Side-chain swaps in an antibody against arsenate reductase

The target is arsenate reductase from Pseudomonadota: MITYWHNPRCSKSRAGLAFFEEKGVTVDVRLYQKDGPTLAELTKVQALLDVPAIQMMRRKDALFKELNLSADMDDAALLAAMAEHPALIERPIAFTATTARIGRPTEALAELL

The starting antibody Fv is: VH: QVQLVQSGAEVKKPGASVKVSCKASGYSLAGRSMNWMRQAPGQGLEWMGWIGWDDAETTYADKFQGRVTFTLDTSISTAYMELSRLRSDDTAVYYCARKKRTKTDLGYYWGQGTLVTVSS VL: DVVMTQSPLSLPVTLGQPASISCRSSQSLLFIAGLQLLHWYLQKPGQSPQLLIYLASNRASGVPDRFSGSGSGTDFTLKISRVEAEDVGVYYCMQGLQARKTFGQGTKLEIK

The two are predicted to dock like this:
Amino acid sequence: MITYWHNPRCSKSRAGLAFFEEKGVTVDVRLYQKDGPTLAELTKVQALLDVPAIQMMRRKDALFKELNLSADMDDAALLAAMAEHPALIERPIAFTATTARIGRPTEALAELL
Amino acid sequence: QVQLVQSGAEVKKPGASVKVSCKASGYSLAGRSMNWMRQAPGQGLEWMGWIGWDDAETTYADKFQGRVTFTLDTSISTAYMELSRLRSDDTAVYYCARKKRTKTDLGYYWGQGTLVTVSS
Amino acid sequence: DVVMTQSPLSLPVTLGQPASISCRSSQSLLFIAGLQLLHWYLQKPGQSPQLLIYLASNRASGVPDRFSGSGSGTDFTLKISRVEAEDVGVYYCMQGLQARKTFGQGTKLEIK
């Protein structure tokens, strides 16, 4: 089962959902800005992505600057910030029990198939 | 295994510049940053700033703003720190350091250090 | 900048005895979700610093359980329950709250 963290207002997030639809793949859509991921979920997804927490974040979002965050902060702090402020989370992110990808570019999502 | 190998010791006169290199091997650098730190003789550690590998975005400690420049040559996996208008109190061991990324280890991989001596 | 003040700066200890190092910050290191963004490092003679304790109280991988960290806000403590010869070196606290990292002055632990 693929879980898909979706923001309907984001063109890349809509493109990733369309990518799975065109492949005939049903995904479990989570509107993560309304139903924010827990710190535990974010930590698990980071482990599946195998990237520094900063790569899961929207660094250019005004909130990033407002919270005085930086790319070199501890991953635990950045994950906690994303759990508290879901708007900081890069989108789309899709994952299975074993594999996660950020849909930027959209074609990266093919690795979940 | 991750290795950070720095350029050799340097002796400089006040007013000169020094450029220290730090070559990374044994790991992908995408999405990482390189930190620069120094330690004057008999003193504690001092953070100088960092540079991102992907975008070359820099943050400098206030003390070094205007005198330090970090650069990258990603084709040879090498970061550089250049410190200008050297003073005798810039005598220190300079380290490059990259954050580890493990579940239980928030430390750094450290270069071996580069002694820079500033004397007249 | 956040100022980090350590005490003592010199700590001679008899083998097998406990040791305690204090670190105080000029402002609270409390962050989102109750995290305390304070870390402890050990620099053994001739070596680069190595992480001992992260987020005030968590031992880094491979660190013996005789090391423990505690504290919150502005006051933090590193304890060694039984000092061993390999524990010699300079101990630093570091704050991770601000992008501009700052370290304590260091505490030199020696066997007397």

None of these binders has been made or tested, so every structure and outcome is a prediction.

What's the verdict on L:L37R, in CDR-L1? Unfavourable, with weaker predicted binding. L:Leu37 rests against the target's Ala77. (H: and L: mark the heavy and light chains, each numbered sequentially; target residues have no prefix.) With arginine there is no reliable model of the complex, but a long, charged side chain seems a poor partner for alanine's methyl group.

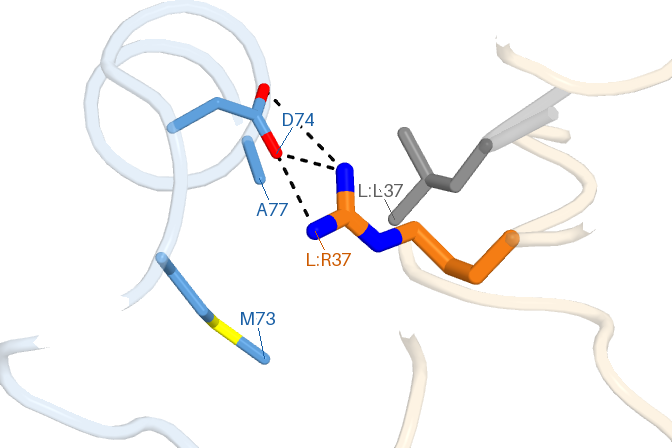
L:L37R is shown with Met73, Asp74 and Ala77, with the old side chain gray, the new one orange and target residues blue. Only one of the repeated predictions is pictured each time, with dashes for its possible hydrogen bonds; the description keeps to bonds found in a majority of the models.

What happens to binding with L:L37V instead? It is predicted to deteriorate, and the starting design remains the incumbent, our best so far. The bound arrangement is again uncertain. Valine is nonpolar but shorter, so the contact with Ala77 may need leucine's reach as well as its greasiness.

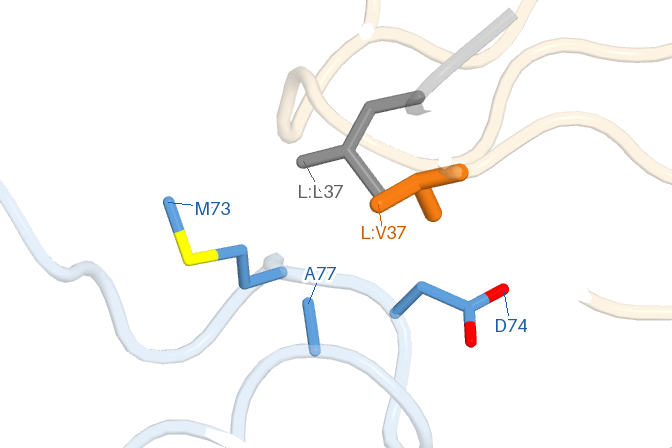
L:L37V is shown with the target's Met73, Asp74 and Ala77.

Is the variant combining H:K99H and L:F31L predicted to bind more strongly? No, it appears to bind far more weakly. In the incumbent, H:Lys99 of CDR-H3 hydrogen-bonds to the Asp72 backbone and forms a salt bridge with Asp74, while L:Phe31 of CDR-L1 lies against Leu69, Met73 and Ala77. Histidine is shorter and mostly uncharged, and leucine has no ring. The variant gives no dependable structure, and by itself cannot tell us which swap is to blame.

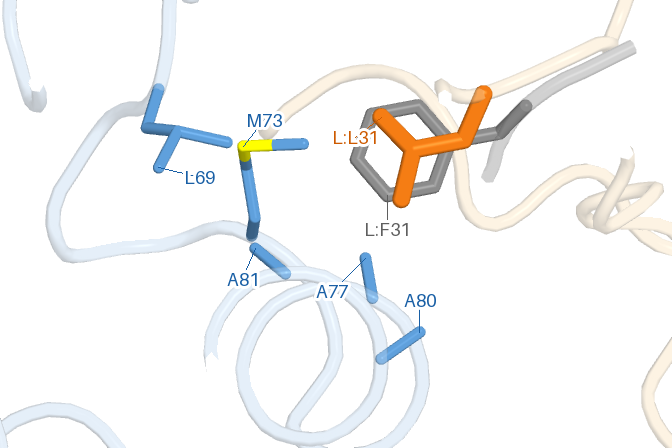
L:F31L is shown with the target's Leu69, Met73, Ala77, Ala80 and Ala81.

Is L:L35F bad news for binding? Yes, predicted binding suffers. L:Leu35, in CDR-L1, only grazes Ala76, Ala77 and Ala80 on a target helix. The phenylalanine cannot be placed with confidence; perhaps its rigid ring is too bulky for that surface.

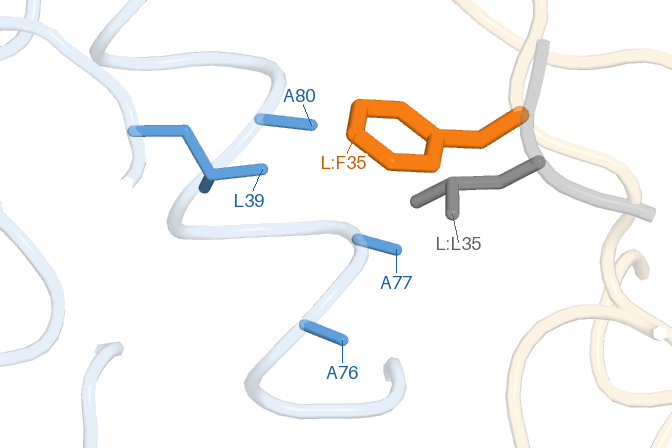
L:L35F is shown with the target's Leu39, Ala76, Ala77 and Ala80.

What's the verdict on H:T102G? Favourable: predicted binding improves, and this variant becomes the incumbent. H:Thr102 in CDR-H3 has no lasting contact with the target, and glycine merely brushes Gln46, so the contacts do not explain the gain. Glycine may allow the loop a shape that branched threonine resists.

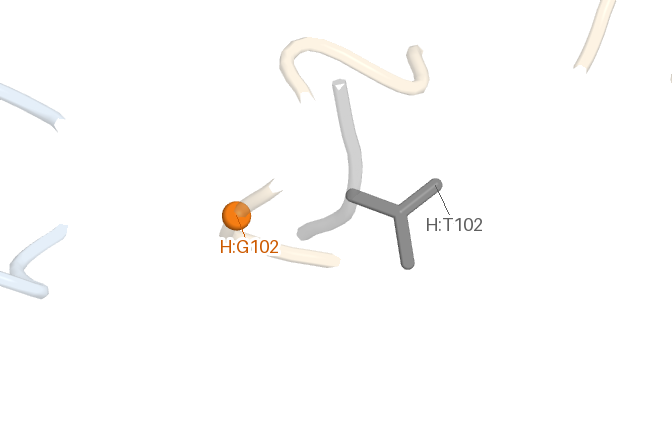
H:T102G is shown, with no target residue near enough to draw.

What happens when the binder carries H:T104L, in the same loop? Computed binding deteriorates sharply. H:Thr104 has no consistent partner on the target, and the leucine variant yields no trustworthy complex, which leaves the cause open. A larger nonpolar group might disturb the loop or crowd the interface.

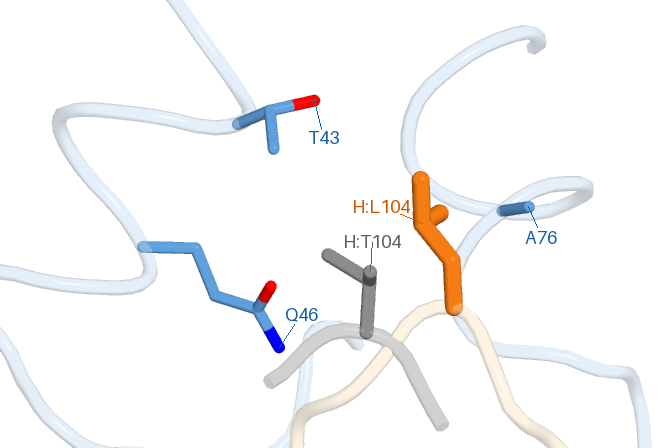
H:T104L is shown with the target's Thr43, Gln46 and Ala76.

Is the H:N35S variant predicted to bind more strongly? No, it comes out much weaker. H:Asn35 in CDR-H1 donates a hydrogen bond to Asp72, on a target loop. Serine can donate one too, but may be too short to span the gap, though we have no firm structure to check.

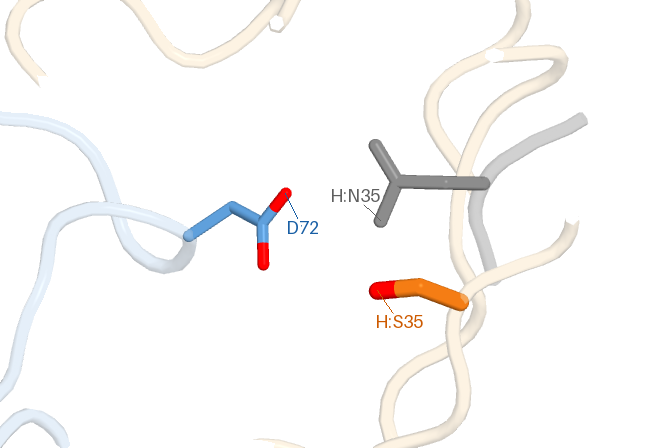
H:N35S is shown with the target's Asp72.

Does L:G96Y spell trouble? No, predicted binding is about level, and the incumbent stays. L:Gly96 in CDR-L3 just skims Met73, whereas tyrosine hydrogen-bonds to Asp74, and L:Gln98 comes to rest against Asn68. Meanwhile, the salt bridges from H:Asp55 to Arg59 and from H:Arg101 to Asp50 disappear. Gains on one chain seem to be paid for on the other.

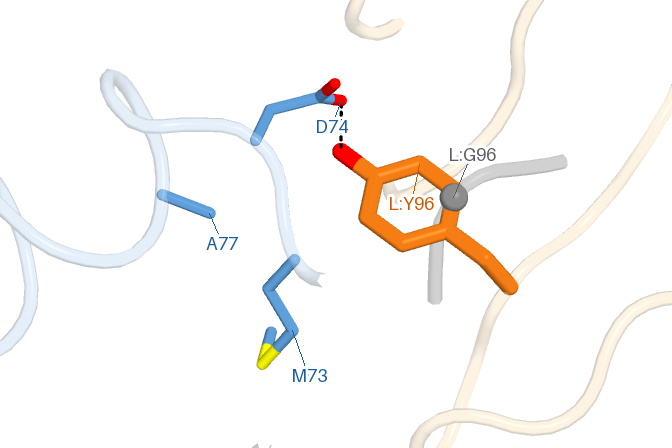
L:G96Y is shown with the target's Met73, Asp74 and Ala77.

What's the verdict on L:F31L alone? Very unfavourable, with far weaker predicted binding. No convincing bound structure emerges, but the patch formed by Leu69, Met73 and Ala77 apparently needs the broad face of a ring. This swap could account for the earlier loss when it was paired with H:K99H, whose own effect remains unknown.

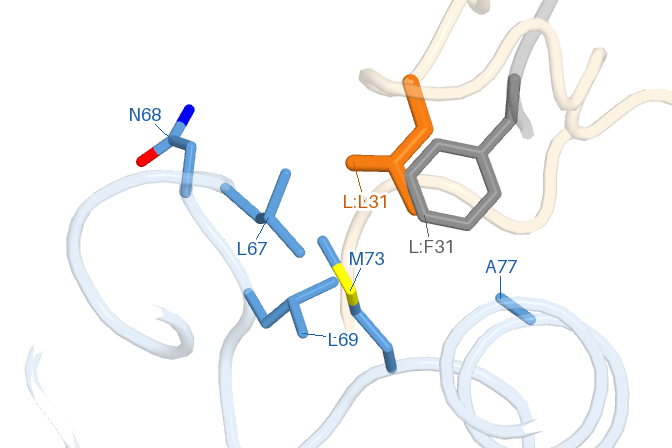
L:F31L is shown with the target's Leu67, Asn68, Leu69, Met73 and Ala77.

What happens with L:I32D and L:K101E together? Binding is expected to fall steeply. In the incumbent, L:Ile32 of CDR-L1 nestles against Leu67, Ala81 and Glu84, and L:Lys101 of CDR-L3 lightly touches Asp72. Each swap would put a negative charge near a target carboxylate, so repulsion is plausible. The resulting geometry is uncertain, however, and we cannot separate their effects.

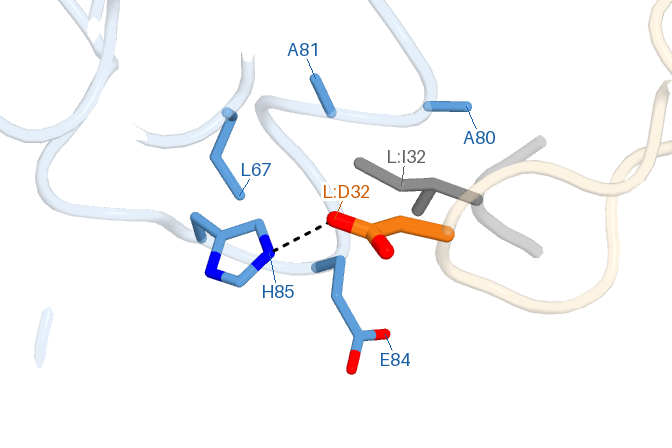
L:I32D is shown with the target's Leu67, Ala80, Ala81, Glu84 and His85.

Is the L:K101Y variant predicted to bind more strongly? No, it appears comparable, so lysine stays. Tyrosine turns a glancing contact with Asp72 into close packing, with hydrogen bonds to both side chain and backbone. H:Trp50 also settles against Asp72, while L:Ile32 loses Leu67. Why no gain? New hydrogen bonds may only repay the cost of displacing water and removing a positive charge near an acid.

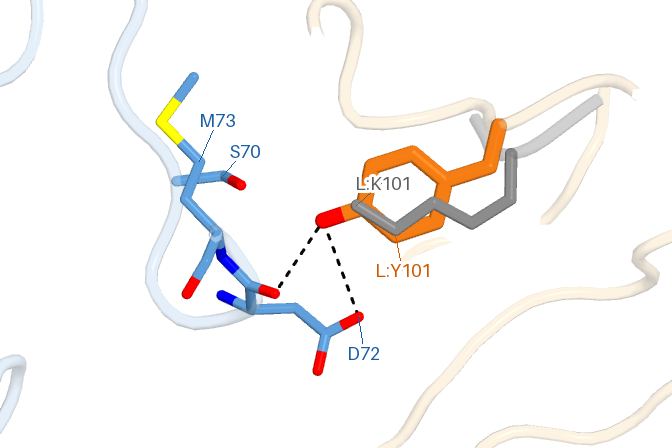
L:K101Y is shown with the target's Ser70, Asp72 and Met73.

Is H:R101Y, in CDR-H3, bad news? No, the prediction is neutral, and the swap is not kept. H:Arg101 makes a salt bridge with Asp50 and a hydrogen bond to its backbone. Tyrosine instead lies along Asp50, Val51 and Pro52, apparently an even trade of charge pairing for packing.

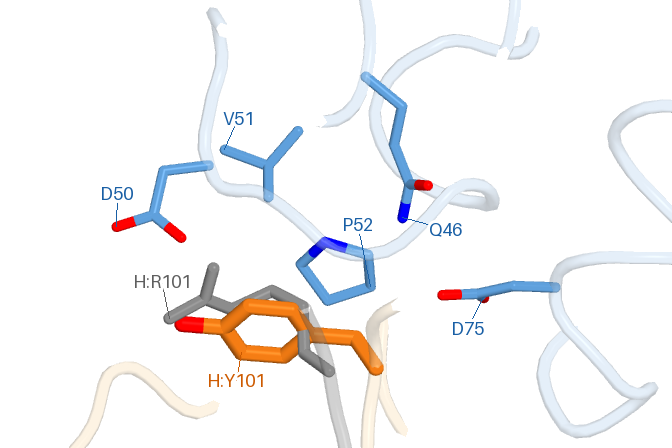
H:R101Y is shown with the target's Gln46, Asp50, Val51, Pro52 and Asp75.

What's the verdict on L:L35G? Strongly unfavourable, with much weaker modelled binding. In the present incumbent, L:Leu35 sits against Ala77. Glycine removes that side chain and may loosen CDR-L1, although its placement is unresolved. Since phenylalanine also loses ground, a medium-sized nonpolar residue seems to fit best.

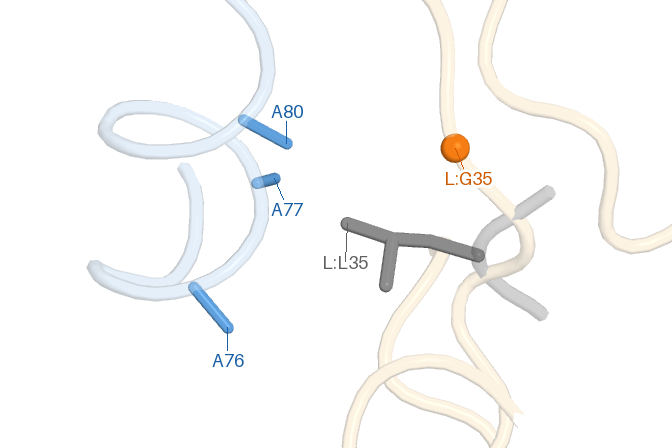
L:L35G is shown with the target's Ala76, Ala77 and Ala80.

What happens when the binder carries H:G52F? Predicted binding improves greatly, giving us a new incumbent. H:Gly52 in CDR-H2 makes no persistent contact, but phenylalanine reaches Ile54, Arg59 and Ala71. Around it, H:Trp50 meets Asp72, H:Asp54 gains a hydrogen bond to Gln55, and H:Asp55 gains a salt bridge with Lys60, while L:Ile32 lets go of Leu67. The ring probably fills vacant space, burying nonpolar surface and steadying the loop so that its polar neighbours can engage.

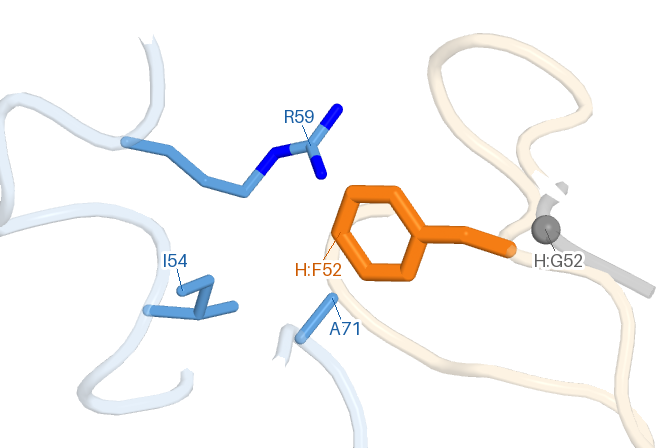
H:G52F is shown with the target's Ile54, Arg59 and Ala71.

Is the variant with H:R101W and L:G96V predicted to bind more strongly? Yes, it appears to, and both swaps enter the incumbent. Tryptophan gives up the salt bridge with Asp50 to spread across Asp50, Val51 and Pro52; aromatic rings often pack well against proline. At L:96, a faint contact with Met73 becomes a faint one with Asp74. The tryptophan's change is more conspicuous, but either swap, or both, could supply the gain.

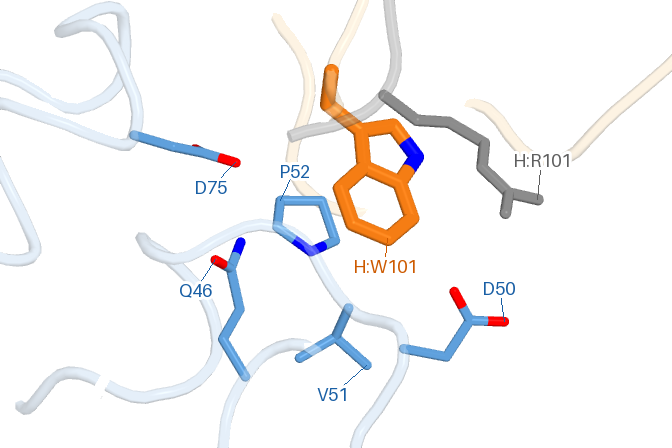
H:R101W is shown with the target's Gln46, Asp50, Val51, Pro52 and Asp75.

Does H:W101Y hurt binding? No, computed binding is much the same, and tryptophan stays. Tyrosine covers the same stretch from Asp50 to Pro52 and adds hydrogen bonds to the side chain and backbone of Asp50. These may compensate for its smaller ring.

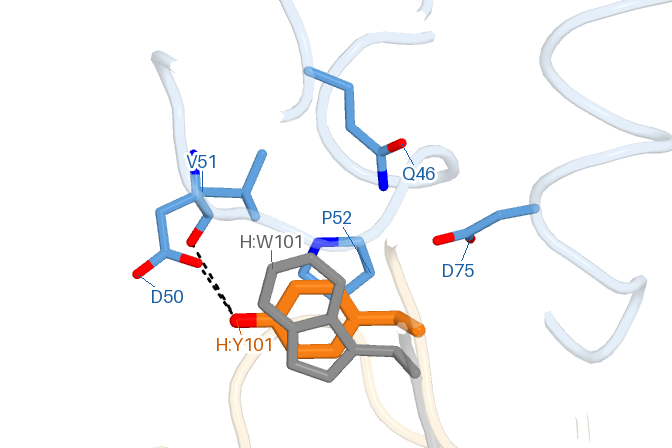
H:W101Y is shown with the target's Gln46, Asp50, Val51, Pro52 and Asp75.

The best design overall carries H:G52F, H:R101W, H:T102G and L:G96V. Its interface is modelled with confidence, and it is predicted to bind far better than the start.

Its sequence is: VH: QVQLVQSGAEVKKPGASVKVSCKASGYSLAGRSMNWMRQAPGQGLEWMGWIFWDDAETTYADKFQGRVTFTLDTSISTAYMELSRLRSDDTAVYYCARKKWGKTDLGYYWGQGTLVTVSS VL: DVVMTQSPLSLPVTLGQPASISCRSSQSLLFIAGLQLLHWYLQKPGQSPQLLIYLASNRASGVPDRFSGSGSGTDFTLKISRVEAEDVGVYYCMQVLQARKTFGQGTKLEIK

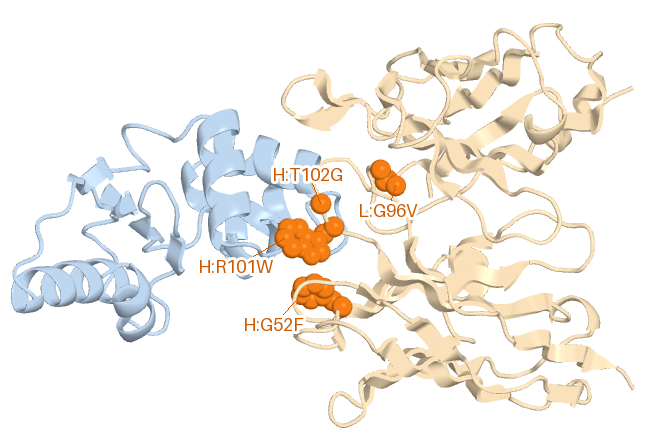
The final complex has the target in pale blue and the binder in pale orange, with side chains that differ from the start as orange spheres.

So what does this target want from a binder? The predictions favour aromatic rings at H:52, against Ile54, Arg59 and Ala71, and at L:31, against Leu69, Met73 and Ala77. At H:101, tryptophan and tyrosine serve about equally, though a ring alone shows no clear advantage over arginine. Along the alanine-rich helix, they favour leucines at L:35 and L:37, with L:Ile32 alongside.

The modelled polar contacts call for donors and positive charges around Asp72 and Asp74, supplied by H:Ser33, H:Lys99, L:His39 and L:Lys101. Acids suit the basic patch, where H:Asp55 pairs with Arg59 and Lys60, and H:Glu57 with Arg59. The predictions also favour glycine at H:102 and keeping H:Asn35, although neither is among the final design's main contacts.

They argue against shrinking L:Phe31, resizing either leucine, putting leucine at H:104, or placing acids at L:32 and L:101 together. Nor do they reward extra hydrogen bonds for their own sake: tyrosines that add them at L:96, L:101 and H:101 leave predicted binding about level.